The target is the Conodipine-M alpha chain from Mytilus: MFSRISLITLLCLSPWFARGDKCQTNQYINGCSIPLGIHLFFQDTFTPSCNRHDICYFCADHYGKTKEDCDSTFHTNMKSACNNVNKRFLLPAHYRCTAAAYTYFEAVSGFAGFAFEKPSPAWCAESWTKSCLFLS

The starting binder is a nanobody (VHH): QVQLVESGGGLVQAGDSLRLSCAASGRTVPLAAMGWFRQAPGKERERVASIRLRDGKTDYADSVKGRFTISRDNAKRTLYLQMNTLKPEDTAVYYCAALSYEFELYWGQGTQVTVSS

This is the structural model for those sequences.
């Protein structure tokens, strides 16, 4: 009898797979739940950046990138997310957002080294992972 | 508020050892992590070592692995950095930092370490 492609493999080939940003919809992300177990300000605003950072911490080694590369990209992505916060309202909300982004960046730079995977797990060879390491 | 005060810096020769201390004082706030950072003149501040307080797991920058050891004394609320085999490249202001479970980041004022050749 023939070995079958697993159900997981078939799901990777579905039209559903082709639609979304895999950096945001995969089994490996943990959102803005930094490995320190800390609840964060602006969590909804920064969740897309956090998800990409999670993948970067798994897969940077596979692509020859460093933890510092992941953290720098994370900071830039979060600052970009702040550009949409209260554009028309008051500048203090934008300032609080960019200040929070800097605090997130400092926290991962200083305290999240435990979560950086070296060597990268084998699933990092999947084609969708590379795009998660770049600016969004 | 938590206050962090570093001590133990100074002028030493290459190959010497030095132990930095960081005393936490003020309100008792549950801390998630503590660490040491350094900033050399004209450079950005960089991570040196960190410790996760719930289980004591440590992490080190590659440039200091095998030479530096981070540790803590919970009874004294004190963080340590044992620096062995010091090099001129280790010359910097060393900062203690702490991160609370409420995502508050506290910094010390720093202590100068100078390593002469």
């Amino acid at each position: 009898m023939f070995s079958r492609i697993s159900l997981i493999t078939l799901l990777c080939l579905s039209p559903w797979f082709a639609r979304g940003d895999k950096c945001q919809t995969n089994q490996y992300i943990n959102g803005c739940s930094i490995p320190l177990g800390i609840h964060l300000f602006f969590q909804d605003t920064f969740t897309p950046s956090c998800n990409r950072h999670d993948i970067c911490y798994f897969c940077a080694d596979h692509y020859g990138k460093t933890k510092e590369d992941c953290d720098s990209t994370f900071h830039t992505n979060m600052k970009s997310a702040c550009n949409n916060v209260n554009k028309r309202f008051l500048l203090p909300a934008h300032y609080r957002c960019t200040a929070a982004a800097y605090t997130y960046f400092e926290a991962v730079s200083g305290f999240a080294g435990f979560a950086f995977e070296k060597p990268s797990p084998a699933w990092c060879a999947e084609s969708w992972t590379k795009s998660c390491l770049f600016l969004s | 508020q938590v206050q962090l005060v570093e001590s133990g810096g100074g002028l030493v020769q290459a190959g010497d050892s030095l132990r930095l201390s960081c005393a936490a004082s003020g309100r008792t706030v549950p801390l998630a992590a503590m660490g040491w950072f350094r900033q050399a003149p004209g450079k950005e501040r960089e991570r040196v070592a960190s410790i996760r307080l719930r289980d004591g797991k440590t992490d080190y920058a590659d440039s200091v692995k095998g030479r530096f050891t981070i540790s803590r004394d919970n009874a004294k609320r004190t963080l340590y950095l044992q620096m062995n085999t010091l090099k001129p490249e280790d010359t910097a202001v060393y900062y203690c930092a702490a991160l609370s479970y409420e995502f508050e980041l506290y910094w010390g004022q720093g202590t100068q370490v100078t390593v002469s050749s």

The site combines a helical stretch of the target, from Thr103 to Phe114, with a loop carrying Leu36, Ile38 and Leu40. The nanobody meets this largely hydrophobic surface with its three CDR loops and part of its framework. Numbering is sequential along each chain, not an antibody scheme.

All structures and binding effects here are computed estimates, still to be confirmed by experiment. Each variant is built on, and compared with, the best design so far, called the template.

## Variant 1: R52L, D59M

In CDR2, Arg52 rests against target Phe114, and Asp59 against target Gly113 and Phe114. The variant scores below the template. The model finds no reliable pose, so contacts cannot say which change is responsible.

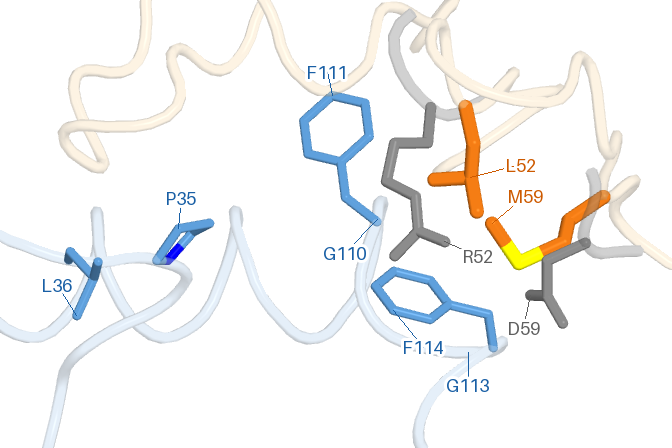
R52L and D59M near target Gly113 and Phe114, with old side chains gray, new ones orange and target residues blue. Each close-up shows one of several predicted models, with close polar atoms joined by dashes; the text goes by what most predictions agree on, which may be fewer bonds.

## Variant 2: A33I, L105K

Binder Ala33 and Leu105 both touch target Phe111, and Leu105 also meets target Glu106. Predicted affinity is lower, with no dependable pose. Isoleucine may crowd the aromatic ring, or lysine may put a charge where a nonpolar group fits better.

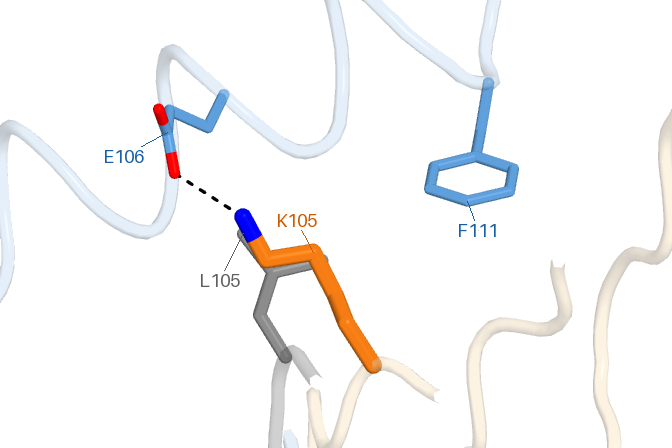
L105K beside target Glu106 and Phe111.

## Variant 3: T58W, D59F

Binder Thr58 only grazes target Phe114, while Asp59 lies against it and Gly113. The variant scores about level with the template, which is kept. Trp58 and Phe59 make much the same contacts, so the added rings apparently find no useful new surface.

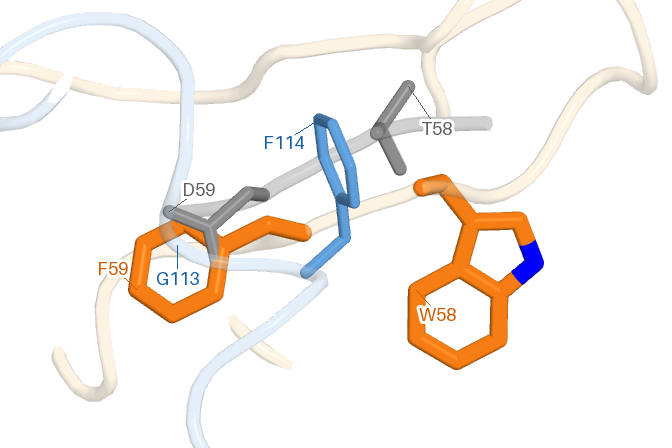
T58W and D59F beside target Gly113 and Phe114.

## Variant 4: G35D, S50I

Binder Gly35 brushes target Phe111; Ser50 contacts that ring and hydrogen-bonds to the backbone of target Gly110. By the model, this variant is far less likely to bind. No clear pose emerges. Burying a carboxylate or removing the serine hydroxyl could each be costly.

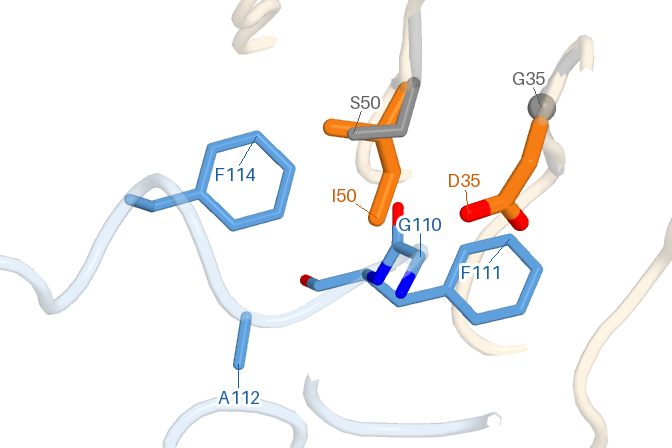
G35D and S50I, laid onto the template's pose, near target Gly110 and Phe111.

## Variant 5: G35W, S50N, I51F

The same two positions beside target Phe111 change, along with binder Ile51, which has no consistent target contact. Predicted affinity is much lower, and the binder's placement is uncertain. Both replacements of Gly35 accompany large losses, perhaps because space there is tight, though neither is tested alone.

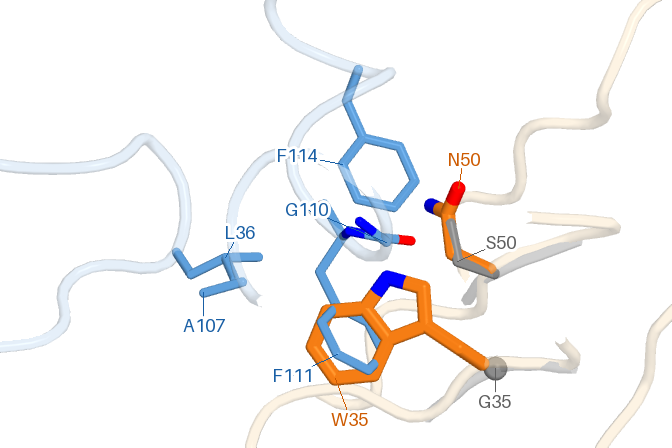
G35W and S50N, laid onto the template's pose, near target Gly110 and Phe111.

## Variant 6: L99R, Y101K

In CDR3, Leu99 sits among target Ile38, Ala107 and Phe111, while Tyr101 skims the target loop from Leu36 to His39. The result falls far below the template, without a reliable pose. A likely cause is that this nonpolar cluster offers arginine's charge no partner.

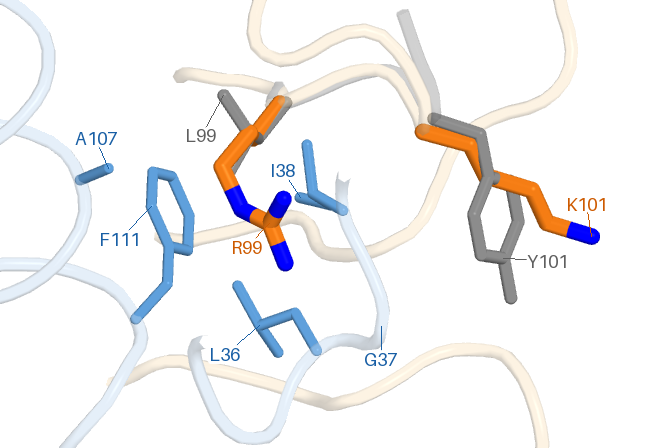
L99R and Y101K, laid onto the template's pose, near target Ile38, Ala107 and Phe111.

## Variant 7: R52N, D59Y, E102R

Binder Arg52 and Asp59 both contact target Phe114, and binder Glu102 just reaches target Phe41. The model makes binding much less likely and settles on no pose. Since variant 3 tolerates a ring at 59, suspicion falls more on losing Arg52 or reversing the charge at 102.

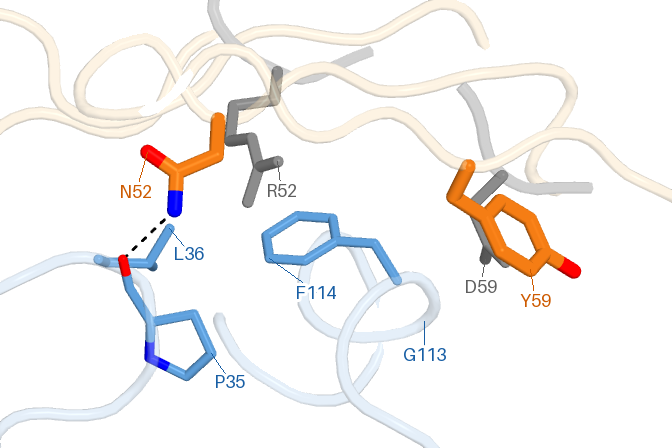
R52N and D59Y near target Gly113 and Phe114.

## Variant 8: Y101N, F103L

Binder Tyr101 lightly touches the target loop, whereas Phe103 spreads across target Ile38, Leu40, Thr103, Tyr104 and Ala107. Predicted affinity is higher, and both changes enter the template. Asn101 grazes target Ile38, and Leu103 keeps target Ile38, Leu40 and Thr103. These reduced contacts do not explain the gain; smaller side chains may let CDR3 settle more easily.

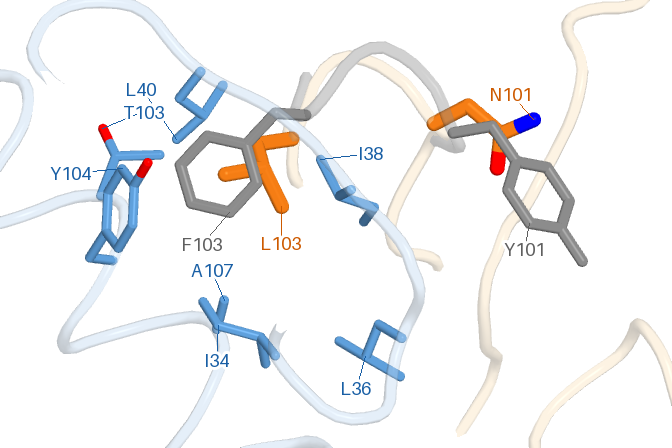
Y101N and F103L near target Ile38, Leu40, Thr103 and Tyr104.

## Variant 9: A32L, M34Q

In CDR1, Ala32 touches target Ile38, and Met34 is marginally in contact with target Phe111. This pair scores below the template. Leu32 adds target Leu36, and Gln34 remains peripheral. Position 34 usually faces a nanobody's core, so a polar residue there may cost more than the added contact returns.

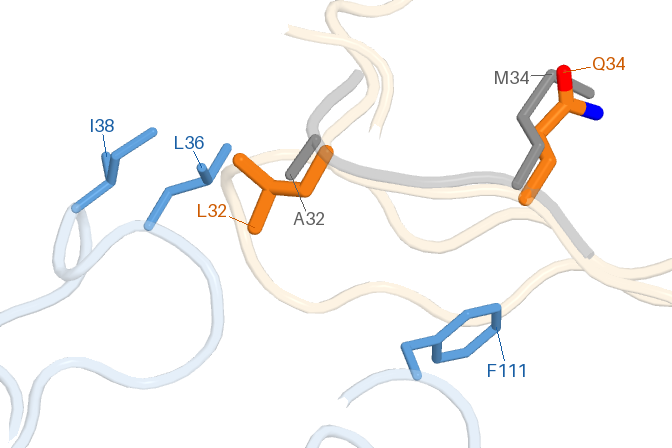
A32L and M34Q near target Leu36, Ile38 and Phe111.

## Variant 10: R52N, D59G

In the current template, Arg52 hydrogen-bonds to the backbone of target Pro35 and, like Asp59, leans on target Phe114. Predicted affinity is far lower, with no trustworthy pose. Asparagine probably lacks the reach of arginine, and glycine leaves no side chain to cover the ring.

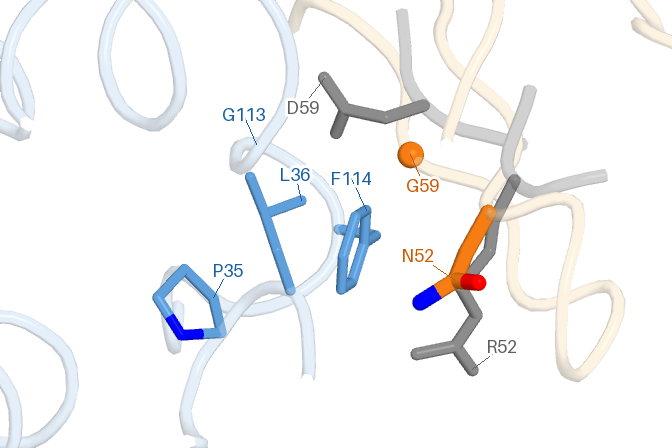
R52N and D59G near target Pro35, Gly113 and Phe114.

## Variant 11: A32L, D59E

Binder Ala32 meets target Ile38, and Asp59 meets target Gly113 and Phe114. The variant is much less likely to bind, by the model, and cannot be placed reliably. Leu32 allows a pose in variant 9, which casts suspicion on Glu59. Size alone seems an unlikely cause, since phenylalanine fits there; the charge may be poorly positioned.

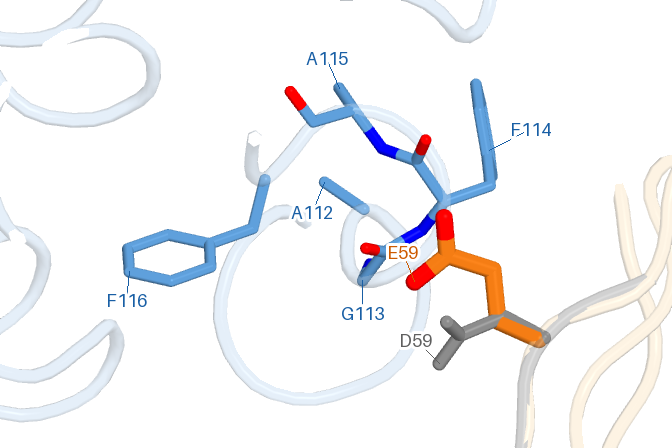
D59E, laid onto the template's pose, near target Gly113 and Phe114.

## Variant 12: K57R, L105F

Binder Lys57 lies against target Phe114, and Leu105 against target Phe111. The variant scores above the template, so both changes carry forward. Arg57 keeps its contact and adds a hydrogen bond to the Phe114 backbone, while Phe105 covers target Glu106, Ala107 and Phe111. The gain could come from the new bond, the broader cover of the helix, or both.

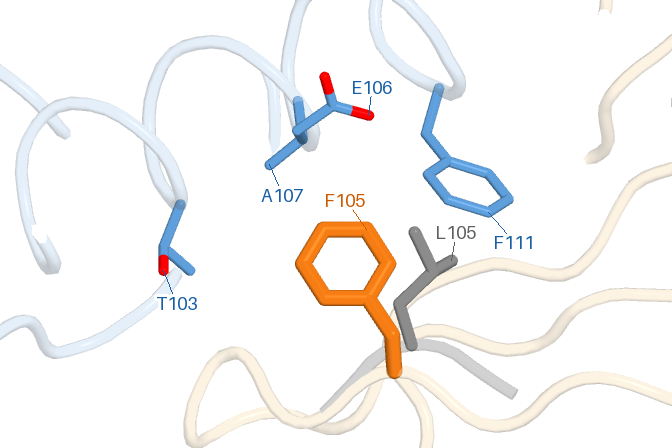
L105F beside target Glu106, Ala107 and Phe111.

## Variant 13: R57T, L99V

Binder Arg57 bonds to the backbone of target Phe114, and Leu99 bridges target Ile38, Ala107 and Phe111. Shortening both lowers predicted affinity. Thr57 still touches Phe114 but loses the hydrogen bond, and Val99 retains only Phe111. Reach appears to matter, though the two effects are not separated.

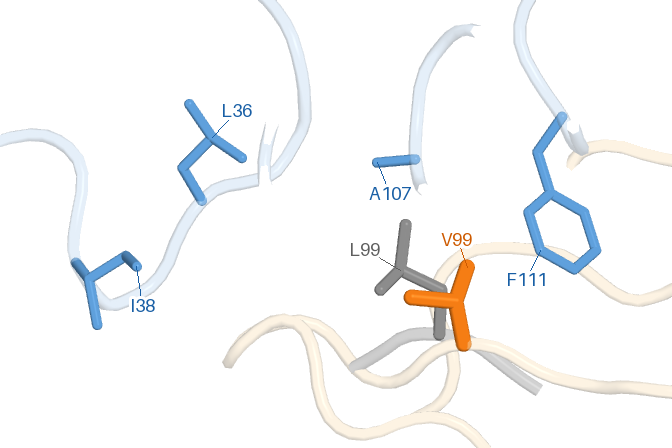
L99V near target Ile38, Ala107 and Phe111.

## Variant 14: A32H, A33S, S50T

Binder Ala32 contacts target Ile38, while Ala33 and Ser50 border target Phe111. By the model, binding is more likely, and all three changes join the template. His32 touches target Leu36 and Ile38 and hydrogen-bonds to the Leu36 backbone; Ser33 and Thr50 stay against Phe111. That bond, which a leucine side chain cannot make, is a plausible contributor but is not isolated.

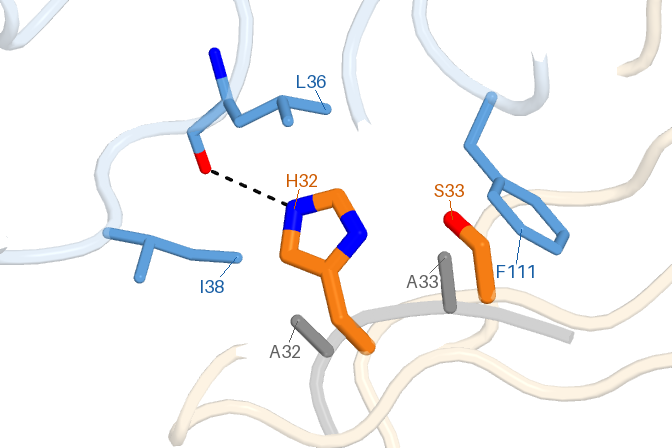
A32H and A33S near target Leu36, Ile38 and Phe111.

## Variant 15: T50L, R52I

Binder Thr50 adjoins target Phe111, and Arg52 adjoins target Phe114. The variant scores below the template. Both new residues keep those partners, but binder Ser33 loses Phe111 and Arg57 loses its backbone hydrogen bond. Binder Arg47 also parts from the like-charged target Lys67. The branched hydrophobic side chains may shift the whole fit.

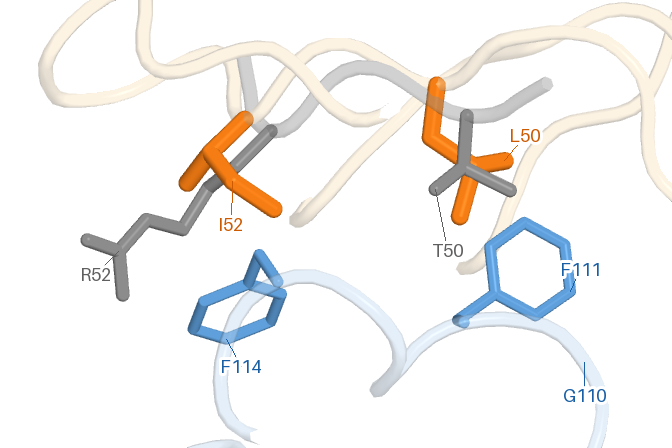
T50L and R52I near target Gly110, Phe111 and Phe114.

## Variant 16: M34V, L99F

Binder Met34 skims target Phe111, while Leu99 contacts target Ile38, Ala107 and Phe111. Predicted affinity is lower. Val34 stays marginal, and Phe99 trades target Ile38 for Pro35. Together with the valine and arginine variants, this suggests that leucine's size and nonpolar character suit position 99.

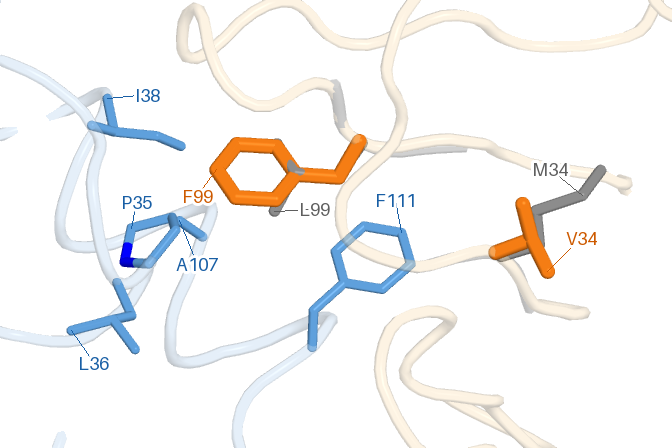
M34V and L99F near target Pro35, Ile38, Ala107 and Phe111.

## What the target wants

The best design is variant 14, which carries A32H, A33S, S50T, K57R, Y101N, F103L and L105F. It scores far above the start and has a well-defined predicted interface.

Its sequence is: QVQLVESGGGLVQAGDSLRLSCAASGRTVPLHSMGWFRQAPGKERERVATIRLRDGRTDYADSVKGRFTISRDNAKRTLYLQMNTLKPEDTAVYYCAALSNELEFYWGQGTQVTVSS

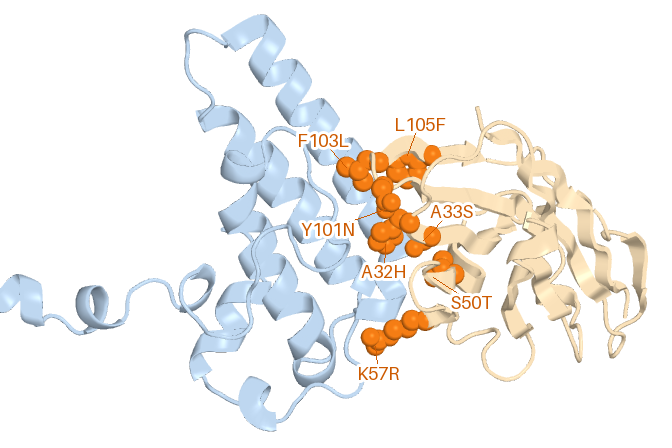
The final complex, with the target pale blue, the binder pale orange and side chains that differ from the start as orange spheres.

The predictions favor nonpolar cover of target Ile38, Ala107 and Phe111. Binder Leu99 spans all three, Leu103 meets target Ile38 and Tyr104, and Phe105 and framework Phe37 lie along the helix. Close to Phe111 they favor small binder residues: Ser33, Gly35 and Thr50.

Around this core, they favor side chains that combine surface contact with a backbone hydrogen bond: His32 at target Leu36, and Arg57 at target Phe114. Binder Arg52 and Asp59 also cover Phe114, and framework Asp62 forms a salt bridge with target Lys118.

The predictions argue against replacing Arg52, Gly35 or Leu99, shortening 57, adding bulk at 33 or much bulk at 50, and bringing charge into the hydrophobic patch. Because every variant combines changes, these preferences for single positions remain inferences.